# An antibody Fv against the thymidylate kinase of Caenorhabditis elegans

The starting design is an antibody Fv that sits across a loop, strands and a helix toward the C-terminal end of thymidylate kinase (dtmk-1) from Caenorhabditis elegans. All structures and binding effects described here are inferred by computation, not observed in experiments.

Target sequence: MATDQKRGLLIVFEGLDRSGKSTQAKRLVESINKKSTESGDASSSPSAVLQAFPDRSSSIGKLIDQYLRKEIDMDEHALHLLFSADRFSKNQMIRDNIAKGIDVICDRYCYSGVAYSLAKGLPEQWVRSSDVGLPKPDAVLFFDVSPEVAAQRGGFGEERLETATIQQKVAAVMPTLRDDAYWKTVNADGDLDSVEKNVFRIYENLDREKPFESLEKI

Starting design: VH: QITLKESGPTLVKPTQTLTLTCTVSGFSLSSYGVHWIRQPPGKALEWLGVIYSGGSTDYNAAFMSRLTITKDNSKNQVVLTMNNMDPVDTATYYCARKGYYGWGAYFDYWGQGTLVTVSS VL: DIQMTQSPSSLSASVGDRVTITCKASQDIYDYVAWYQQKPGKAPKLLIYDASNLETGVPDRFSGSGYGTDFTFTISSLQPEDIATYFCQQYDNYPLTFGQGTKLEIK

A model of the two together, with the target as the first chain:
């Protein structure tokens, strides 16, 4: 029997480094939870949770973190599979939150994994196959930022995948992963507050009339 | 340069099936969906439906019982099929592409349109 | 379905005049409104999206404003080449719907 319960939404933020994506993901979660509290919902649960990938606090994510901070090297195929394993390690947590009506906002997802591995020259079919079976996002917000604006935002170049060369290759790959049934492109060249308004407008307009059984898989 | 072009019959008899083809250039159907919109003579535009880059579809409920949109990415073609045509379906039919930014479907590129007349 | 009610249905103005066309949505659509110009026998041309954003290559005499249900399209100084029918379109929800158009003529 189809149920009247509305499930939470799986919303994925993707984009290049220094696109403001991570800041916007945090702001969206905070805004959702703040508005839930203000509307008088007495639930002890949050209305939205943030999940970053890689999850640098997990066992898999700690190993990925060491690679990103240049503390270790590893084979590119092994690295790709570790990123995918990190996502699958959160598969049940994502599904459980969605079932409870809690939105899950992911800061990166399989589209980052695919784009970076393709930018490194790994075989496309192999790269795309490892994430098959993850929950399909209800929306992907892709943050499109010009290189000039991205360069003005601090913290550039400290980690292994933050070079201009890799970012340029990733920028060329990301459009090929798009499915405009559920991908929305965000113009990220504006200031953080103007981009935040646009992100929240997109969130508010997502279809909330989804029964639990409608969550699809990649 | 980005182009879309509609082709197909210009005259259809009542009850027949209309098949229109939208041929695109300058962008990939694997990256962009294509919408169909029609304009009856002297009347407002009517949105018919969309096929997304991933191959899923959404249709206007008013037409969905007789409307199918399909595509072939390798041929750069999107096909509109509309069954059981009636004289009220006389219109110019357009295919169009959604703009890159933002939430919803506003259309930055349109085909030139093809007039389809439904009469005995 | 969201109804887009456009007014006036036709309009005569002189070169140099300020022209204003309005659209009213039957429900809150935020700023998810586009404006199109359509010349006889031609496809619509996008002028404005998200109520106020000017499409690349569109002259800045065209502008739009509004939020919620009431939207305005303005030509600040009418030019002879602006003779056309103008449409609004909402894209807040399916089905996508269009205003019936305003036919603009030079008197």
């Amino acid at each position: 029997m189809a149920t009247d319960q509305k499930r939470g939404l799986l919303i994925v933020f993707e984009g290049l480094d220094r696109s403001g994506k991570s800041t916007q993901a945090k702001r969206l979660v905070e805004s959702i939870n703040k508005k839930s509290t203000e509307s008088g919902d007495a639930s002890s649960s949050p209305s939205a949770v943030l999940q970053a990938f890689p999850d640098r606090s997990s066992s898999i994510g700690k190993l990925i973190d060491q690679y990103l901070r240049k503390e270790i090297d590893m084979d590119e195929h092994a690295l790709h599979l570790l990123f995918s394993a990190d996502r699958f390690s959160k598969n049940q947590m994502i599904r459980d939150n969605i079932a409870k009506g809690i939105d899950v906002i992911c800061d990166r997802y399989c589209y980052s994994g695919v784009a970076y591995s393709l930018a490194k020259g790994l075989p496309e079919q192999w790269v795309r196959s490892s994430d098959v079976g993850l929950p399909k996002p209800d929306a992907v917000l892709f943050f499109d930022v010009s290189p000039e604006v991205a360069a003005q935002r601090g913290g550039f170049g400290e980690e292994r995948l933050e070079t201009a060369t890799i970012q340029q290759k990733v920028a060329a790959v990301m459009p090929t992963l798009r499915d405009d049934a559920y991908w929305k492109t965000v113009n990220a060249d504006g200031d953080l507050d103007s981009v935040e308004k646009n992100v929240f407008r997109i969130y508010e307009n997502l279809d909330r009339e989804k029964p639990f059984e409608s969550l699809e898989k990649i | 340069q980005i182009t879309l072009k509609e082709s197909g019959p210009t005259l259809v008899k009542p009850t027949q099936t209309l098949t229109l083809t939208c041929t695109v250039s300058g962008f990939s159907l694997s990256s962009y969906g294509v919408h169909w919109i029609r304009q009856p003579p002297g009347k407002a535009l009517e949105w018919l439906g969309v096929i997304y880059s991933g191959g899923s579809t959404d249709y206007n409920a008013a037409f969905m019982s007789r409307l199918t949109i399909t595509k072939d990415n390798s041929k750069n073609q999107v096909v509109l099929t509309m069954n059981n045509m009636d004289p009220v379906d006389t219109a110019t039919y357009y295919c169009a592409r959604k703009g890159y930014y933002g939430w919803g479907a506003y259309f930055d590129y349109w085909g030139q349109g093809t007039l389809v007349t439904v009469s005995s | 379905d969201i109804q887009m009610t456009q007014s006036p249905s036709s309009l005569s103005a002189s070169v140099g005049d300020r022209v204003t066309i309005t659209c009213k949505a039957s429900q809150d659509i935020y700023d998810y409104v586009a404006w199109y110009q359509q010349k006889p026998g031609k496809a619509p041309k996008l002028l404005i999206y998200d109520a106020s954003n000017l499409e690349t290559g569109v002259p800045d005499r065209f502008s739009g404003s509004g939020y919620g249900t009431d939207f305005t399209f303005t030509i600040s100084s009418l030019q002879p080449e602006d003779i056309a029918t103008y449409f609004c379109q909402q894209y807040d929800n399916y089905p996508l719907t269009f205003g019936q158009g305003t036919k603009l003529e030079i008197k």

Binder residues carry the prefix H: for the heavy chain or L: for the light chain, and residues without a prefix belong to the target. Numbering runs sequentially along each chain.

The first two heavy-chain binding loops, CDR-H1 and CDR-H2, hold the target loop from Arg178 to Ala181. H:Ser31, H:Gly33, H:Ser53 and H:Gly54 supply hydrogen bonds, largely through their backbones, while H:Tyr52 rests against Asp180 and Ala181. In CDR-H3, H:Tyr100, H:Tyr101 and H:Gly102 follow the strand around Thr185, and H:Trp103 lies against Lys184, Ile202, Asn205 and Leu206. The light chain meets the helix, where L:Asp31 forms a salt bridge with Arg201 and L:Tyr32 leans on Asn205.

## The rim of the interface

Candidate 1 is H:p.Ala105Ser + L:p.Tyr30Trp. H:Ala105, in CDR-H3, has no stable contact with the target, and L:Tyr30, in CDR-L1, only grazes Glu204 and Asn205. The pair underperforms the starting design in silico and is dropped. The tryptophan settles against Glu204, while the serine finds no partner. Covering a carboxylate with a large ring may cost more in lost hydration than it returns in packing, but the effects of the two replacements cannot be separated.

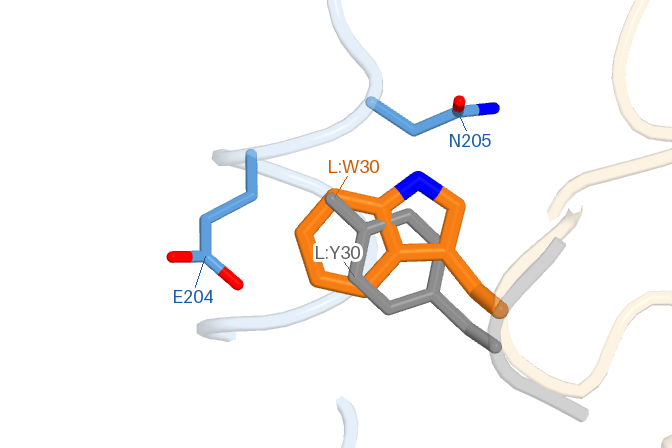
L:p.Tyr30Trp beside Glu204 and Asn205, with the old side chain in gray, the new one in orange and target residues in blue. Dashes in these pictures mark polar contacts in a single prediction; the text follows the consensus of the predictions, so the two can differ.

Candidate 2, L:p.Asn53Tyr, changes a CDR-L2 residue that does not engage the target. Predicted binding is essentially unchanged, so the starting design remains the current lead. The tyrosine is no more engaged than the asparagine. Contacts appear elsewhere, including H:Tyr32 against Arg178 and a salt bridge from L:Asp92 to Arg208, without adding up to an advantage.

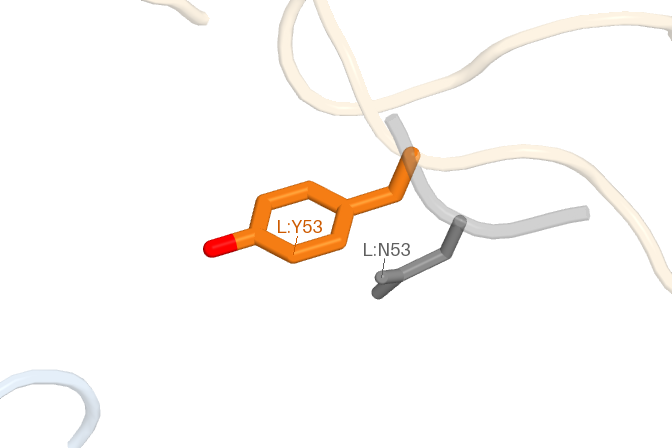
L:p.Asn53Tyr, with no target residue near enough to be drawn.

Candidate 3, H:p.Asp58Glu + H:p.Ala105Ser, makes conservative replacements in CDR-H2 and CDR-H3 at positions without lasting target contacts. It is level with the current lead by the score and is not kept. L:Tyr32 gains a hydrogen bond to Asn205, but neither new side chain takes hold of the target, which may be why a longer acid and an added hydroxyl matter so little.

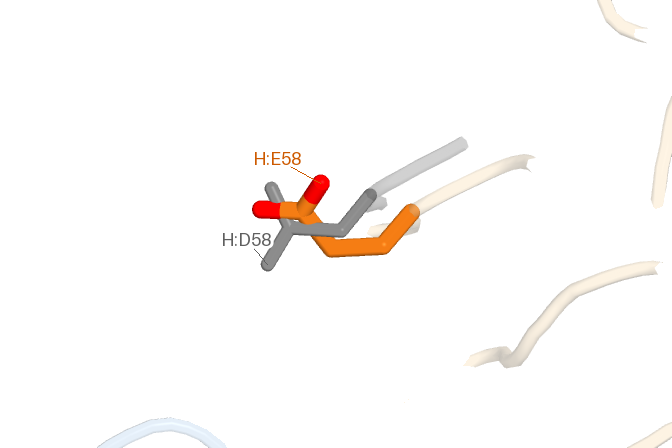
H:p.Asp58Glu, with no target residue within drawing range.

## CDR-L3 and the heavy-chain loops

Candidate 4 is L:p.Tyr91His, at a CDR-L3 position where the tyrosine makes no persistent contact with the target. This single replacement is predicted to strengthen binding greatly, and the candidate becomes the current lead. The histidine makes no such contact either, and H:Tyr100 loses its hydrogen bond to Asp144, so the contacts do not explain the gain. This part of CDR-L3 commonly lies against CDR-H3 in antibodies, and a smaller ring might let the binding loops settle more favorably.

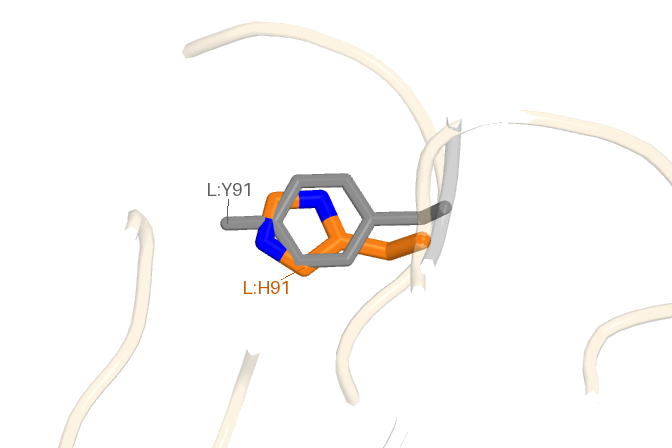
L:p.Tyr91His, with no target residue close enough to appear.

Candidate 5 combines H:p.Ser30Arg + H:p.Ala105Ser + L:p.His91Tyr. H:Ser30 brushes Arg178, and the other two residues have no regular target partner. It is expected to be a far weaker binder than the current lead and is discarded. The arginine still only brushes Arg178, a residue of like charge. H:Tyr100 regains its bond to Asp144, while packing is lost between H:Tyr101 and Asp144 and between H:Trp103 and Asn205. Undoing the histidine replacement is the likeliest cause, although the arginine may contribute.

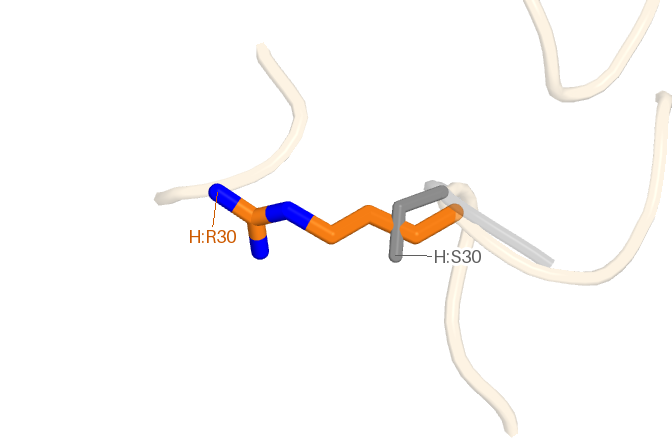
H:p.Ser30Arg, with no target residue near enough to be shown.

Candidate 6, H:p.Ala105Ser + H:p.Tyr106His + L:p.His91Tyr, alters three residues that all lack stable target contacts. By the score it is far inferior, and the current lead stands. The new residues remain unengaged, while H:Tyr101 loses its packing with Val186 and H:Trp103 with Leu206. Candidates 5 and 6 both restore L:Tyr91 and both lose some CDR-H3 packing, which fits an indirect role for L:His91. They also share H:Ser105, but that residue is tolerated in candidate 3.

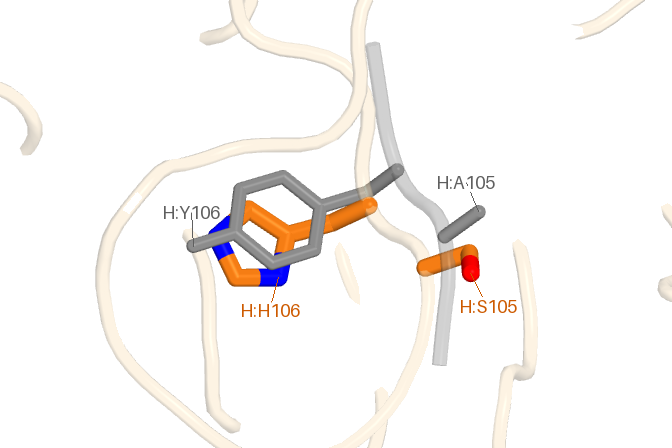
H:p.Ala105Ser + H:p.Tyr106His, with no target residue in drawing range.

## Around Arg201 and Asp180

Candidate 7 is H:p.His35Asn + L:p.Asp50Glu, in CDR-H1 and CDR-L2, where neither original residue holds on to the target. It outperforms the current lead in silico, and both replacements are carried forward with L:His91. Longer by one methylene, L:Glu50 forms a salt bridge with Arg201. H:Asn35 has no target partner, but H:Lys98 now lies against Asp180 and bonds to its backbone. Asp144 trades H:Tyr101 for H:Tyr100 as its hydrogen-bond partner, and H:Ser31 loses a bond to Pro175. Either the acid's added reach or the adjustment near Asp180 could underlie the gain.

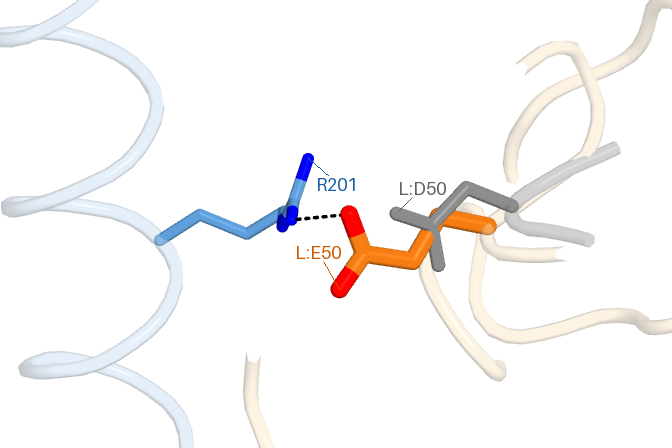
L:p.Asp50Glu shown with Arg201 of the target.

Candidate 8, L:p.Asn53Tyr + L:p.Leu96Trp, puts aromatic rings at two positions with no steady hold on the target. The combination is predicted to weaken binding and is set aside. Neither ring gains a target contact. H:Tyr100 lets go of Asp144, and H:Lys98 loses its packing with Asp180 and comes near the similarly charged Lys184. Since L:p.Asn53Tyr alone is neutral in the starting design, suspicion falls on the tryptophan, which may disturb CDR-H3 in this particular sequence context.

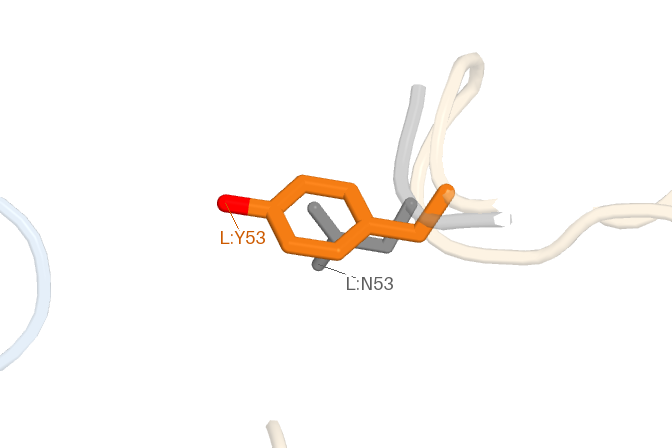
L:p.Asn53Tyr, with the target too distant to be drawn.

Candidate 9 is H:p.Gly33His, at the CDR-H1 glycine whose backbone forms a hydrogen bond with Asp180. It underperforms in silico by a wide margin, leaving the current lead in place. The binder can no longer be positioned reliably on the target, so no new contact can be trusted. A plausible inference is that the close backbone approach to Asp180 leaves no room for an imidazole ring.

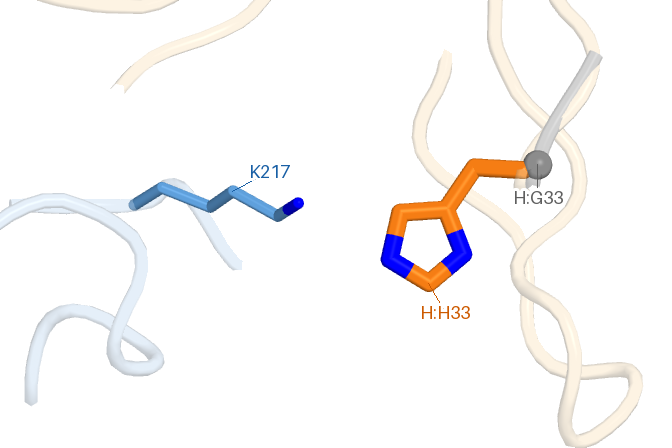
H:p.Gly33His, with the old binder laid onto the new pose and Lys217 of the target drawn.

## CDR-H3 and its surroundings

Candidate 10 joins H:p.Asp58Arg + H:p.Ala105Asp + L:p.Asp92Asn. Of the three original residues, only L:Asp92 engages the target, through a hydrogen bond to Asn205. The candidate is expected to be a stronger binder and becomes the current lead. L:Asn92 keeps that bond without the charge, and the two heavy-chain residues still have no target partner. H:Tyr101 takes over Asp144 from H:Tyr100, H:Trp103 gains packing with Ile202, and H:Lys98 loses its bond to Asp180. The redistributed charges may seat CDR-H3 better, though no single replacement can be credited.

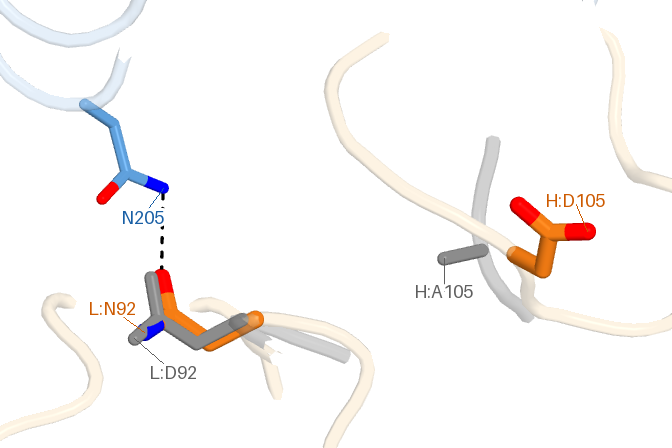
L:p.Asp92Asn + H:p.Ala105Asp shown with Asn205 of the target.

Candidate 11, H:p.Tyr100Lys, replaces a residue that rests on Arg178 and Thr185 and bonds to Thr185 through its backbone. It performs about as well as the current lead in silico and is not adopted. The lysine preserves both interactions with Thr185 and forms a salt bridge with Asp144, but gives up Arg178. The new ion pair probably just offsets the lost aromatic packing.

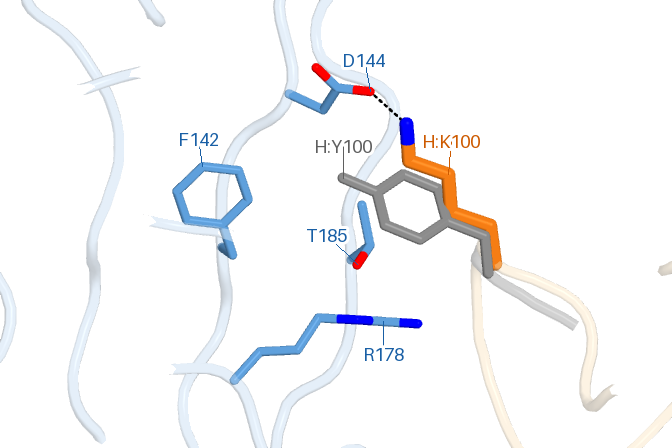
H:p.Tyr100Lys among Phe142, Asp144, Arg178 and Thr185 of the target.

## The helix face and the flanking loops

Candidate 12 is L:p.Glu50Asp + L:p.Asn93Asp + L:p.Leu96Trp. None of these positions has a stable target contact in the current lead, where the bridge from L:Glu50 to Arg201 no longer persists. No appreciable change in binding is predicted, and the current lead is retained. The new residues add no contacts. The result suggests that the longer acid is dispensable here and that L:Trp96 is not always a burden.

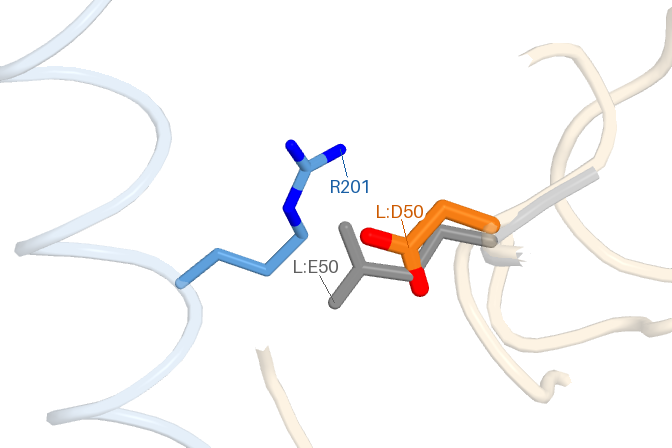
L:p.Glu50Asp shown with Arg201 of the target.

Candidate 13 is H:p.Gly54Lys + H:p.Trp103Tyr + L:p.Tyr32Leu. The backbone of H:Gly54 bonds to Asp179, H:Trp103 covers Lys184, Ile202, Asn205 and Leu206, and L:Tyr32 now rests on Arg201 and bonds to it. The candidate is slightly inferior by the score and is not carried forward.

H:Lys54 exchanges the glycine's bond for one to the Thr176 backbone and lies along Leu177 to Asp179. H:Tyr103 bonds to the Asn205 backbone but no longer reaches Leu206. L:Leu32 only skims Arg201 and Asn205, while L:Tyr30 loses Arg201 and L:Asn92 loses its bond to Asn205. The new contacts may make up for much, though not all, of a looser fit on the helix.

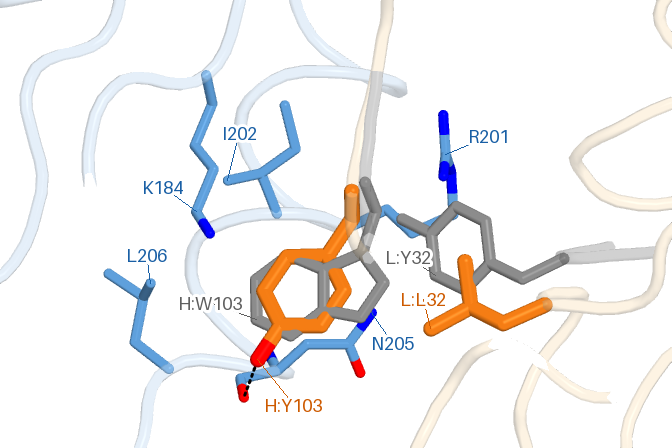
H:p.Trp103Tyr + L:p.Tyr32Leu with Lys184, Arg201, Ile202, Asn205 and Leu206 of the target.

Candidate 14, L:p.Glu50Asp + L:p.Asn93Lys + L:p.Leu96Trp, returns to the three unengaged positions of candidate 12. It roughly matches the current lead in silico and does not displace it. None of the new side chains settles on the target, and H:Tyr101 loses its packing with Asp144. An acid and a base at L:93 give the same result in the same background, so charge there appears to matter little.

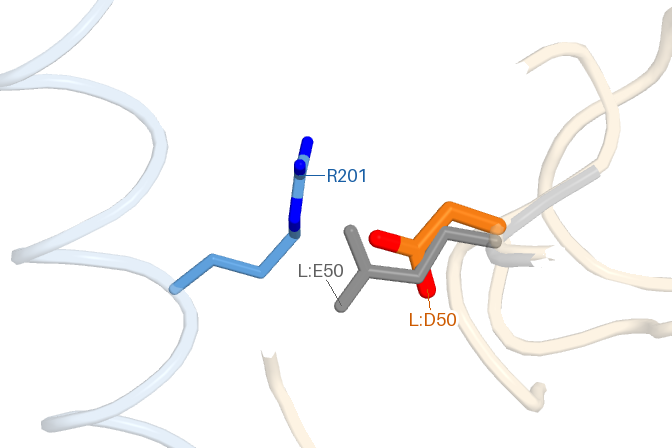
L:p.Glu50Asp in this candidate, drawn with Arg201 of the target.

## The interface as a whole

The best design is candidate 10, which carries H:p.His35Asn + H:p.Asp58Arg + H:p.Ala105Asp + L:p.Asp50Glu + L:p.Tyr91His + L:p.Asp92Asn. It is expected to be a far stronger binder than the starting design, and its interface is modelled with confidence.

Final design: VH: QITLKESGPTLVKPTQTLTLTCTVSGFSLSSYGVNWIRQPPGKALEWLGVIYSGGSTRYNAAFMSRLTITKDNSKNQVVLTMNNMDPVDTATYYCARKGYYGWGDYFDYWGQGTLVTVSS VL: DIQMTQSPSSLSASVGDRVTITCKASQDIYDYVAWYQQKPGKAPKLLIYEASNLETGVPDRFSGSGYGTDFTFTISSLQPEDIATYFCQQHNNYPLTFGQGTKLEIK

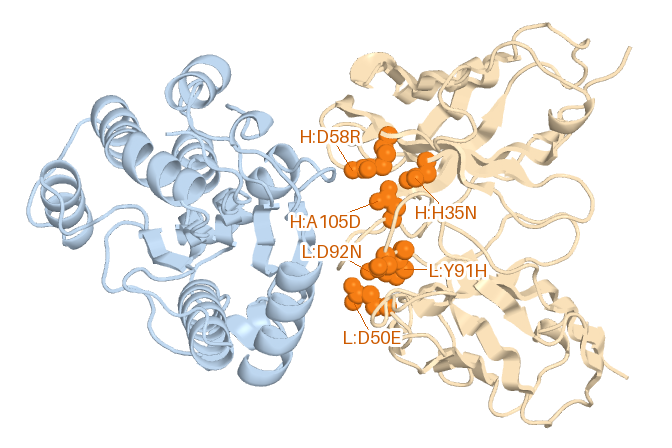
The whole final complex, with the target in pale blue, the binder in pale orange and side chains that differ from the start as orange spheres.

The predictions favor a binder that holds three features of this target together. At the loop from Arg178 to Ala181, they favor small residues that bring backbone and hydroxyl groups close (H:Ser31, H:Gly33, H:Ser53 and, less certainly, H:Gly54), with the ring of H:Tyr52 alongside. On the strands, they favor backbone bonds from H:100 and H:Gly102 to Thr185, with H:Tyr101 spanning Asp144 and Thr185 to Asn187. Either tyrosine or lysine serves at H:100. On the helix, they favor the broad ring of H:Trp103 over Ile202 and Leu206, the acid L:Asp31 flanked by L:Tyr30 and L:Tyr32 at Arg201, and a hydrogen-bonding side chain at L:92 for Asn205.

The predicted gains come from candidates that largely preserve these contacts and alter the residues around them, most clearly with histidine in place of tyrosine at L:91. The predictions argue most strongly against restoring that tyrosine or putting a bulky residue at H:33. More tentatively, they discourage shrinking the aromatic residues on the helix, and they show no benefit from adding larger rings at the light-chain rim.